A phenylalanine on a helix, beside an exposed strand edge and a cluster of aspartates, marks the binding site on this target, a MoaD/ThiS family protein from Actinomycetota. The binder is a nanobody, with binding loops CDR1 to CDR3 on a supporting framework.

Target: MDIPVRLGAGLSRLIGRSQFVVDLPPDATVEDLITFLEDSYPSLASGATRALTVVDGRQVGRTQALSEGEQVSLLLPAAGG

Starting binder: QVQLVESGGGLVQAGGSLRLSCAASGSIDSNYIMGWYRQAPGKERELVAAIYLGRRIKYYADSVKGRFTISRDNAKNTVYLQMNSLKPEDTAVYYCAAKRQRALGFYWGQGTQVTVSS

Modelled complex:
Amino acid sequence: MDIPVRLGAGLSRLIGRSQFVVDLPPDATVEDLITFLEDSYPSLASGATRALTVVDGRQVGRTQALSEGEQVSLLLPAAGG
Amino acid sequence: QVQLVESGGGLVQAGGSLRLSCAASGSIDSNYIMGWYRQAPGKERELVAAIYLGRRIKYYADSVKGRFTISRDNAKNTVYLQMNSLKPEDTAVYYCAAKRQRALGFYWGQGTQVTVSS
């Protein structure tokens, strides 16, 4: 399933992109997505772990399963540092 | 110890297709991610597509989604990039890269030139 991903400004600055698509198997979770992104872009490792995950307007945890048709946003908390 | 060898680059007209191959040898297994990066003159190297070897998880840059397909042959430790509907802006050196999950650095191939003329 294709999951569109949007990164908030804090994360997008680290890799030079704000959106892309990840093709995930059935029953893949937010954790699977984040881990794959960290492996694809090592510069995200500390940021992506601290990000809030929003799916279709709702904040979700890392164990949340993803479904076809959903879009994921990863947002750093404002205090970033 | 991972070695990567790219092949399949060349000169092609806009709208054409190429298939890149990357053969991996050495201590590579299902805990690796492999992918294709490209670098045009004067630009930074950018991730084009990536795939885990042990799971069906793939990434595509927006600029290539729907035109490029990354795939793997489990039996041969080989990853392919099928590039369709090529555009002049796809012109770059394409590098194969591999990294073990959670490692900090990539192994890199030597690169293969792709040139798309109008």

That phenylalanine is the target's Phe36; numbering is sequential along each chain, without an antibody scheme. All structures and binding effects here are computed, and none is measured. Each mutant is built on and compared with the reference, the best design so far. Changes are always in the binder, and the contact partners named are the target's.

## Positions 57 and 58

Problem. In CDR2, Ile57 packs against Leu24, Pro25 and Phe36, while Lys58 pairs backbone to backbone with Asp23. Is the binder predicted to bind better with Ile57→Tyr/Lys58→Val?

Solution. No, far worse. No reliable complex emerges. Tyrosine may be too large for the isoleucine's niche, though either change could be responsible.

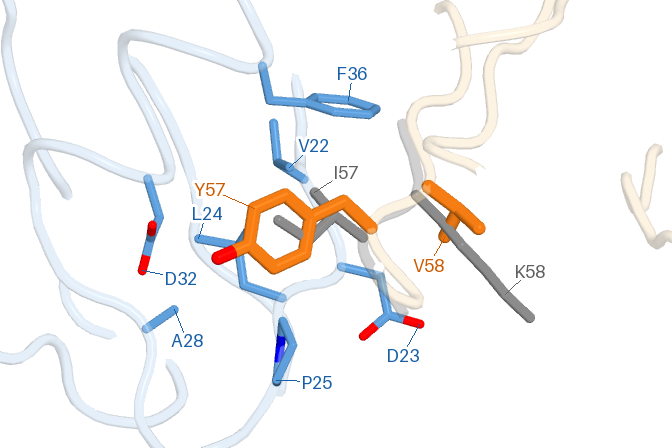
Ile57→Tyr/Lys58→Val near target Asp23, Leu24, Pro25 and Phe36, with old side chains gray, new ones orange and target residues blue. Throughout, dashed lines are the polar contacts of just the one model drawn; some don't hold up in repeat predictions, and the text doesn't count them.

## Position 50

Problem. Ala50 in CDR2 just grazes Phe36 and Ser40. State whether Ala50→Ile is expected to be favourable or unfavourable for binding.

Solution. Strongly unfavourable, with no dependable pose. Light contact need not mean spare room: a branched side chain probably crowds the target's helix.

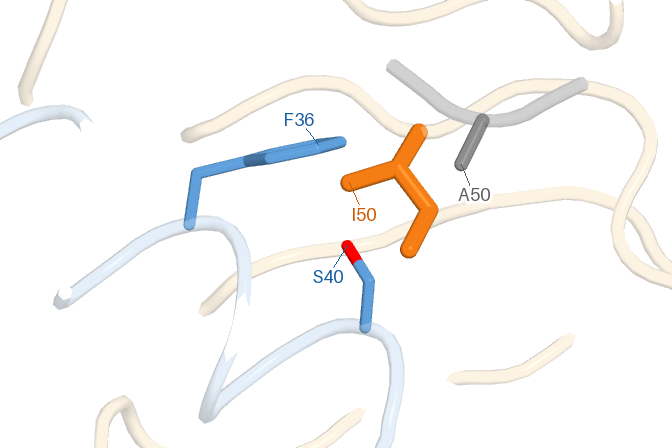
Ala50→Ile beside target Phe36 and Ser40.

## Positions 99 and 101

Problem. In CDR3, Lys99 forms a salt bridge with Asp39 and touches Pro42; Gln101 rests against Asp39. Is predicted binding diminished by Lys99→Pro/Gln101→Leu?

Solution. Yes, greatly, and the binder's placement becomes uncertain. Neither new side chain can pair with an aspartate, and proline may also distort the loop.

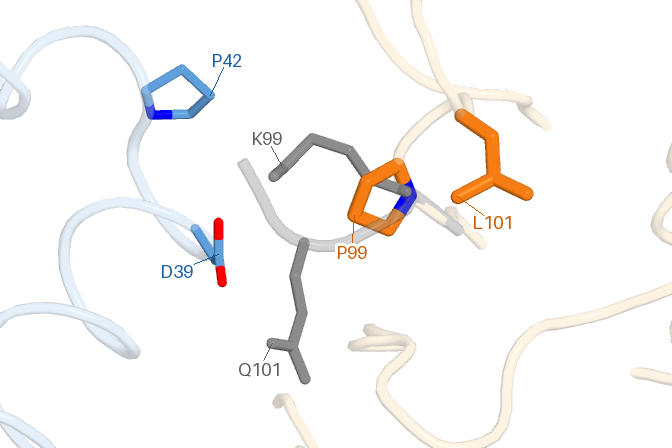
Lys99→Pro/Gln101→Leu overlaid on the reference pose, near target Asp39 and Pro42.

## Positions 55, 57 and 101

Problem. Arg55 in CDR2 makes a salt bridge with Asp32, Ile57 lies against Leu24, Pro25 and Phe36, and Gln101 touches Asp39. Only mutants that improve predicted binding are worth the budget. Does Arg55→Tyr/Ile57→Tyr/Gln101→Arg qualify?

Solution. It doesn't; predicted binding drops sharply, leaving no trustworthy pose. Lost charge at 55 and extra bulk at 57 are both plausible causes.

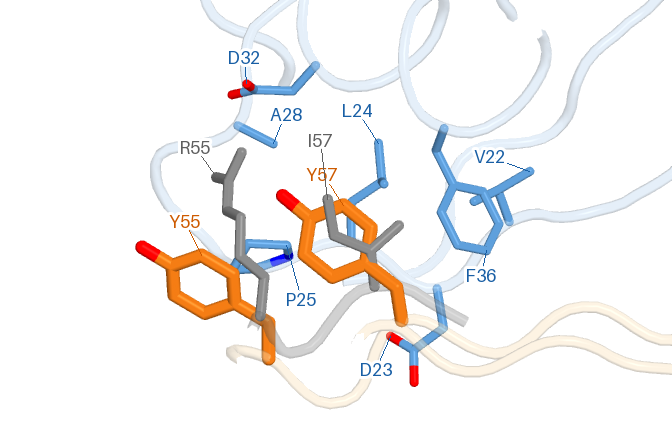
Arg55→Tyr/Ile57→Tyr near target Leu24, Pro25, Asp32 and Phe36.

## Positions 50 and 58

Problem. Ala50 sits lightly against Phe36 and Ser40, and Lys58 hydrogen-bonds through its backbone to Asp23. Does Ala50→Tyr/Lys58→Leu make this a weaker binder in the model?

Solution. Yes, much weaker, with no convincing complex. A ring at 50 probably worsens the crowding suspected for isoleucine, though the lysine's charge is also gone.

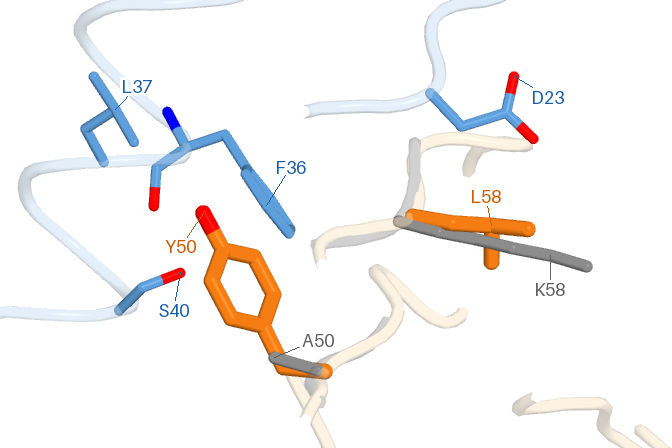
Ala50→Tyr/Lys58→Leu overlaid on the reference pose, near target Asp23, Phe36 and Ser40.

## Positions 52 and 55

Problem. Tyr52 in CDR2 packs against Phe36 and Asp39, hydrogen-bonding to Asp39 and the Thr35 backbone. Arg55 pairs with Asp32. Is modelled complex formation favoured or disfavoured by Tyr52→Trp/Arg55→Lys?

Solution. Heavily disfavoured; no pose is well supported. Tryptophan may not fit against the helix, and lysine, although still positive, has a shorter reach than arginine.

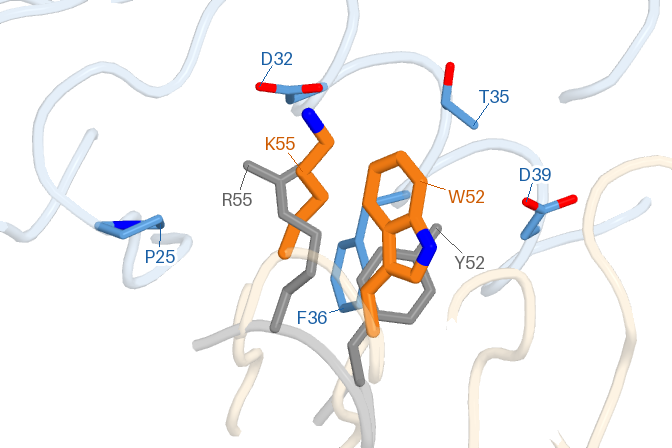
Tyr52→Trp/Arg55→Lys near target Asp32, Thr35, Phe36 and Asp39.

## Positions 50 and 104

Problem. Ala50 brushes Phe36 and Ser40, and Leu104 in CDR3 brushes Pro42. Does Ala50→Tyr/Leu104→Met give better predicted binding?

Solution. No, far worse, and the complex cannot be placed reliably. Every enlargement of Ala50 has gone this way, making tyrosine the likelier cause.

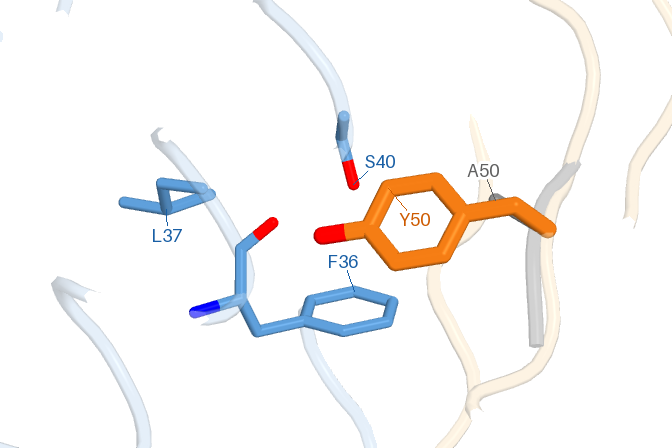
Ala50→Tyr overlaid on the reference pose, near target Phe36, Leu37 and Ser40.

## Positions 55 and 59

Problem. Arg55 pairs with Asp32. Tyr59 in CDR2 packs against Phe20, Phe36 and Tyr41 and hydrogen-bonds to Arg17 and Tyr41. State whether Arg55→Asn/Tyr59→Phe should be favourable or unfavourable for predicted binding.

Solution. Very unfavourable, with no credible pose. The mutant removes both a charge and a hydroxyl, and their effects cannot be separated.

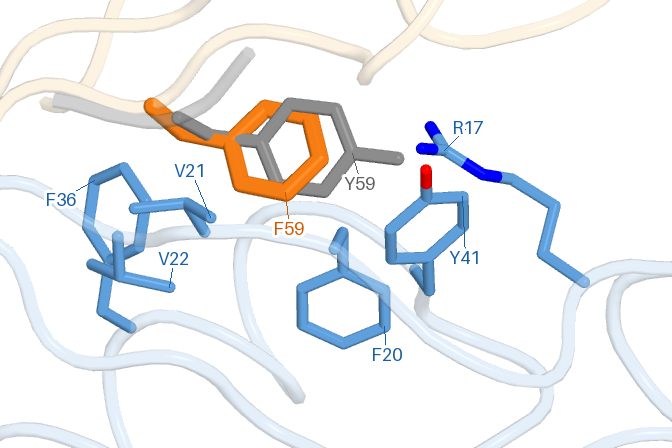
Tyr59→Phe near target Arg17, Phe20, Phe36 and Tyr41.

## Position 58

Problem. Lys58 meets the target's strand edge through a backbone hydrogen bond with Asp23. Is predicted binding diminished in the Lys58→Arg mutant?

Solution. No; it is enhanced, and this mutant becomes the reference. Arg58 keeps the backbone bond, and the binder's Arg55 gains a salt bridge with Asp27. Arginine may settle the loop better along this acidic surface, although its own contacts do not explain the gain.

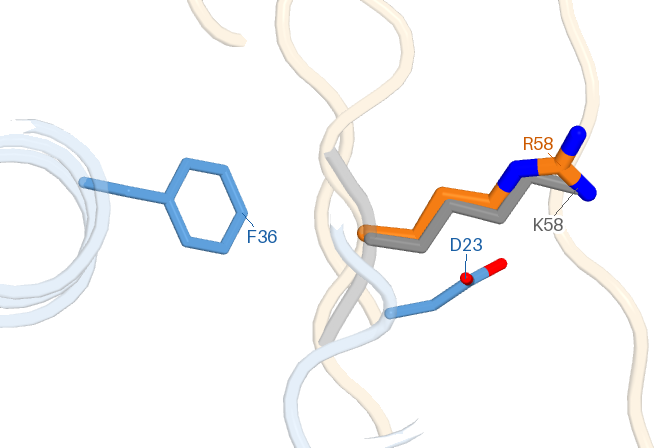
Lys58→Arg near target Asp23 and Phe36.

## Positions 58 and 101

Problem. Arg58 holds the backbone of Asp23, and Gln101 touches Asp39. If only predicted improvements merit making, does Arg58→Trp/Gln101→Asn qualify?

Solution. It doesn't; predicted binding falls steeply and no pose is dependable. A bulky, uncharged ring may suit the neighbourhood of Asp23 poorly, but the shorter side chain at 101 could contribute.

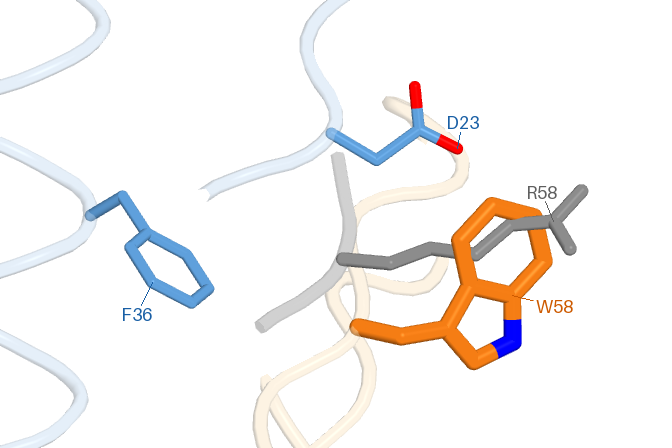
Arg58→Trp near target Asp23 and Phe36.

## Positions 58, 101 and 105

Problem. Arg58 bonds to the Asp23 backbone, Gln101 lies against Asp39, and Gly105 in CDR3 has no lasting contact. Is Arg58→Lys/Gln101→Arg/Gly105→Asp predicted to weaken the binder?

Solution. Yes, it is weaker. Lys58 and Arg101 keep their predecessors' contacts, and Asp105 finds no steady partner. The binder's Arg55 loses its bridge to Asp27, so undoing the earlier gain at 58 may account for part of the decline.

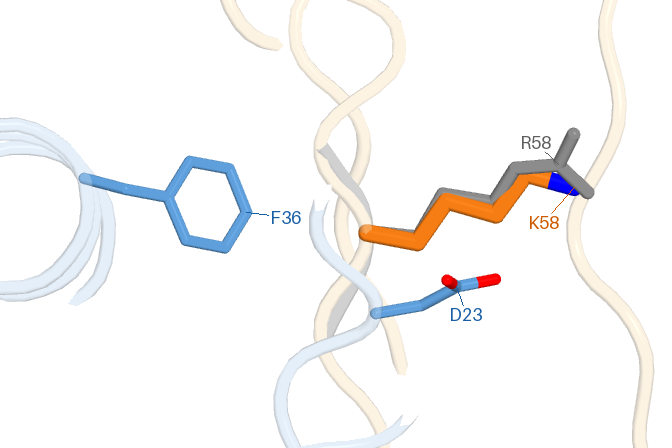
Arg58→Lys near target Asp23 and Phe36.

## Positions 56 and 58

Problem. Arg56 in CDR2 now only skims the stretch from Asp23 to Pro26, while Arg58 pairs with the Asp23 backbone. Is complex formation predicted to be favoured or disfavoured by Arg56→Pro/Arg58→Lys?

Solution. Neither; it is about the same, and the reference stays. Pro56 packs against Pro25 and Lys58 keeps the backbone bond, but the binder's Arg55 lets go of Asp27. The new proline contact may offset the return to lysine.

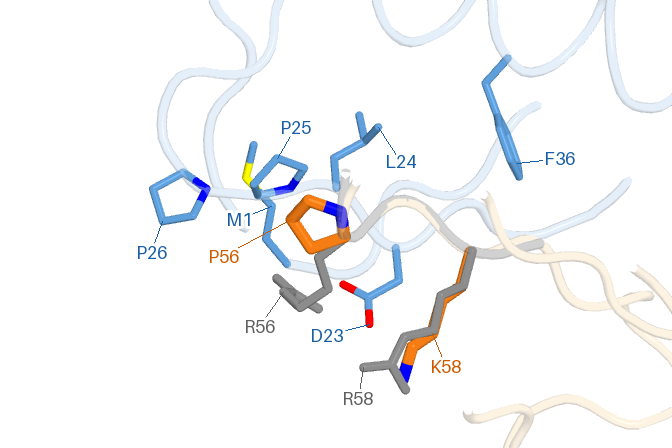
Arg56→Pro/Arg58→Lys near target Asp23, Leu24, Pro25 and Pro26.

## Positions 52, 59 and 102

Problem. Tyr52 contacts Phe36 and hydrogen-bonds to Asp39. Tyr59 lies among Phe20, Phe36 and Tyr41, bonding to Arg17 and Tyr41. Arg102 in CDR3 bonds through its backbone to Asp39. Is binding expected to be better with Tyr52→His/Tyr59→Leu/Arg102→Lys?

Solution. Yes, better, and all three changes enter the reference. His52 retains only Phe36, Lys102 keeps the backbone bond, and Leu59 packs against Phe20, Val22, Phe36 and Leu37. The binder's Ala50 now packs against Phe36, while its Ile33, Leu47 and Arg55 lose contacts with Ser40, Arg17 and Asp27, respectively.

Smaller side chains may seat the binder more snugly on the hydrophobic patch, outweighing the lost polar bonds. No single change can be credited.

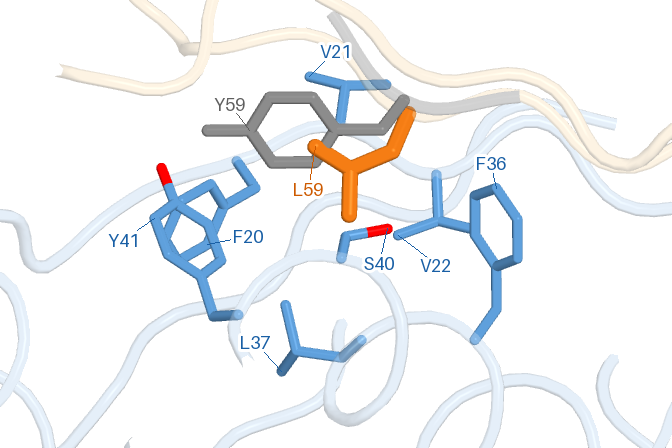
Tyr59→Leu among target Phe20, Val22, Phe36 and Leu37.

## Positions 57, 58 and 104

Problem. Ile57 packs against Leu24 and Phe36, and Leu104 grazes Pro42. In this reference, Arg58 adds a salt bridge to its backbone bond with Asp23. State whether Ile57→Val/Arg58→Leu/Leu104→Phe is favourable or unfavourable for computed binding.

Solution. Unfavourable, so it is set aside. Val57 keeps both partners, and Phe104 makes no steady contact. Leu58 keeps the backbone bond and touches Asp23 but cannot form the salt bridge, a plausible source of the loss.

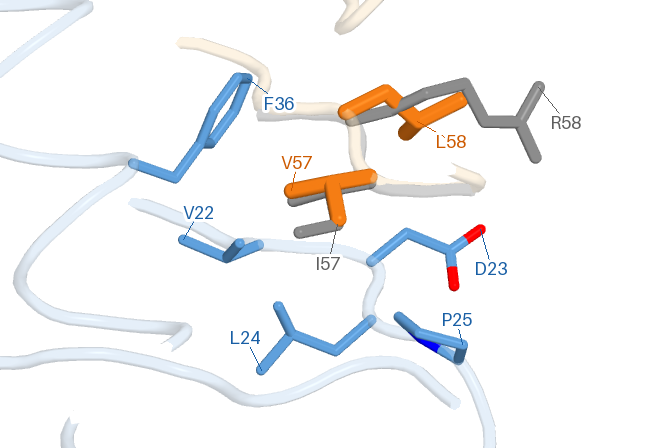
Ile57→Val/Arg58→Leu near target Asp23, Leu24 and Phe36.

## Positions 52, 56 and 101

Problem. His52 rests on Phe36, Arg56 skims Asp23 to Pro25, and Gln101 now hardly reaches Asp39. Is modelled binding diminished by His52→Met/Arg56→Leu/Gln101→Arg?

Solution. Yes, diminished, and the reference stands. Met52 still meets Phe36, Leu56 remains peripheral, and Arg101 gains a salt bridge with Asp39. The binder's Ile57 picks up Pro25, but its Ala50 and Asp62 lose their packing against Phe36 and Gln19. The added charge pair apparently does not repay what is lost.

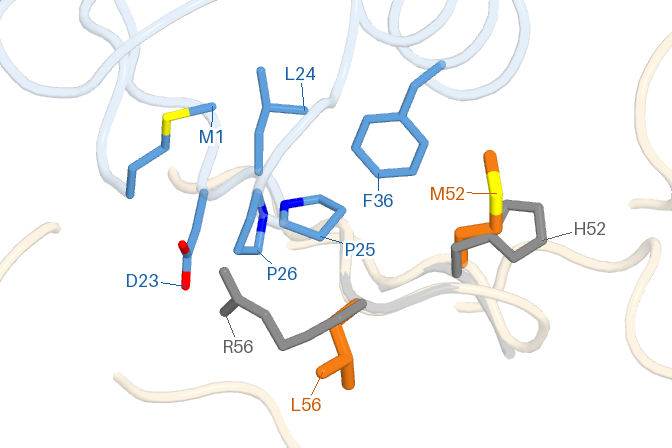
His52→Met/Arg56→Leu near target Asp23, Leu24, Pro25 and Phe36.

## Positions 33 and 59

Problem. Ile33 in CDR1 packs against Phe36 and Asp39, and Leu59 against Phe20, Val22, Phe36 and Leu37. With budget only for predicted gains, does Ile33→Leu/Leu59→Val qualify?

Solution. It qualifies; predicted binding goes up, and both changes join the reference. Leu33 keeps the same partners, and Val59 gives up only Leu37. In the binder's framework, Leu47 gains packing against Phe20 and a backbone hydrogen bond to Tyr41, while Asp62 pairs backbone to backbone with Gln19. Compact valine, well suited to strands, may let the framework draw closer, though Leu33 could share the credit.

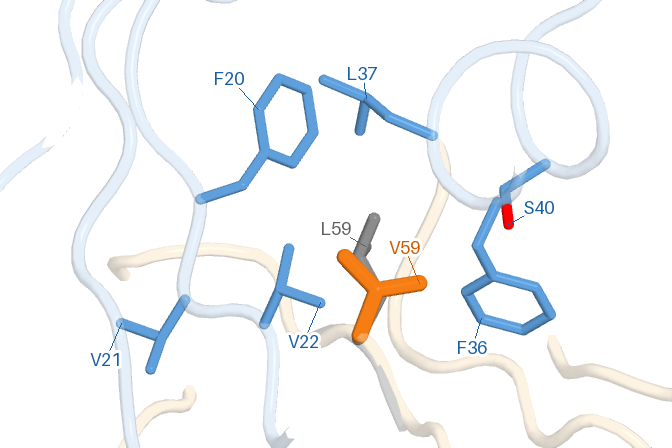
Leu59→Val among target Phe20, Val22, Phe36 and Leu37.

## Position 58 and the strand edge

Problem. Arg58 holds Asp23 by both a backbone bond and a salt bridge. Does Arg58→His make this a weaker binder in the prediction?

Solution. Yes, far weaker, and it is not kept. His58 retains the backbone bond, packs against Asp23 and hydrogen-bonds to it, but the salt bridge disappears, as does the backbone pairing of the binder's Asp62 with Gln19. Shorter and mostly neutral, histidine seems a poor substitute for arginine here.

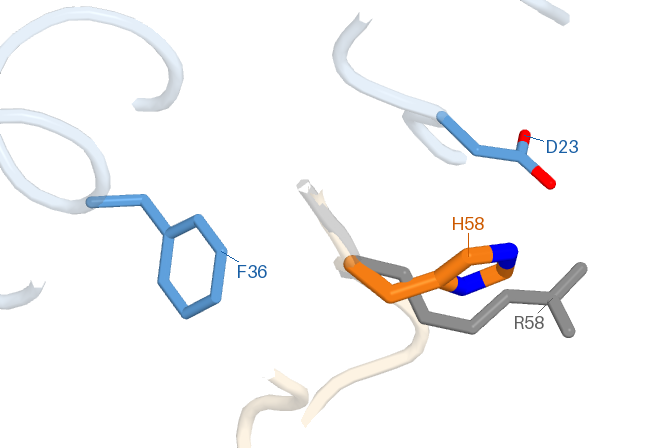
Arg58→His near target Asp23 and Phe36.

## What the target wants

The best design carries Ile33→Leu/Tyr52→His/Lys58→Arg/Tyr59→Val/Arg102→Lys. Its predicted binding is far better than the starting binder's, and its interface is modelled with confidence.

Final binder: QVQLVESGGGLVQAGGSLRLSCAASGSIDSNYLMGWYRQAPGKERELVAAIHLGRRIRVYADSVKGRFTISRDNAKNTVYLQMNSLKPEDTAVYYCAAKRQKALGFYWGQGTQVTVSS

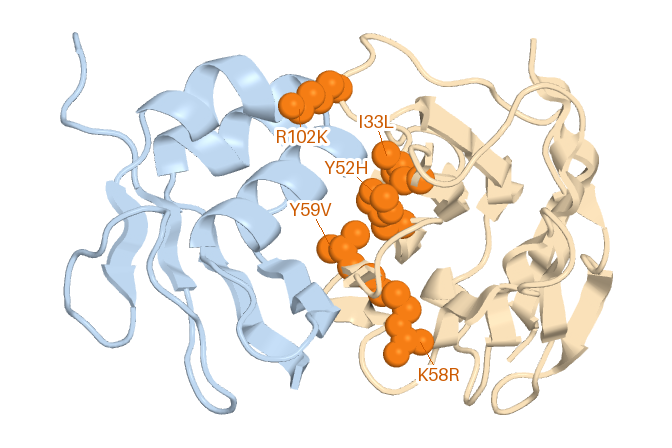
The whole final complex, with the target pale blue, the binder pale orange and the side chains that differ from the start as orange spheres.

The predictions favour modestly sized side chains around the target's Phe36, supplied by the binder's Leu33, Ala50, His52, Ile57 and Val59. Position 50 does best as alanine, and position 59 appears to suit a small aliphatic residue facing the target's Phe20 and Val22.

Along the strand edge, the favoured design pairs the backbones of binder Arg58, Tyr60 and Asp62 with target Asp23, Val21 and Gln19. Around that core it matches charges: binder Arg58, Arg55 and Lys99 meet target Asp23, Asp32 and Asp39, and binder Glu46 meets target Arg17. Arginine at 58 has the clearest support, from mutants that change nothing else.

The predictions argue against enlarging Ala50 or putting an uncharged residue at 58. Large rings at 52 or 57, and replacements for Arg55 or Lys99, also accompany large predicted losses, though only in combined mutants, so those cautions are less certain.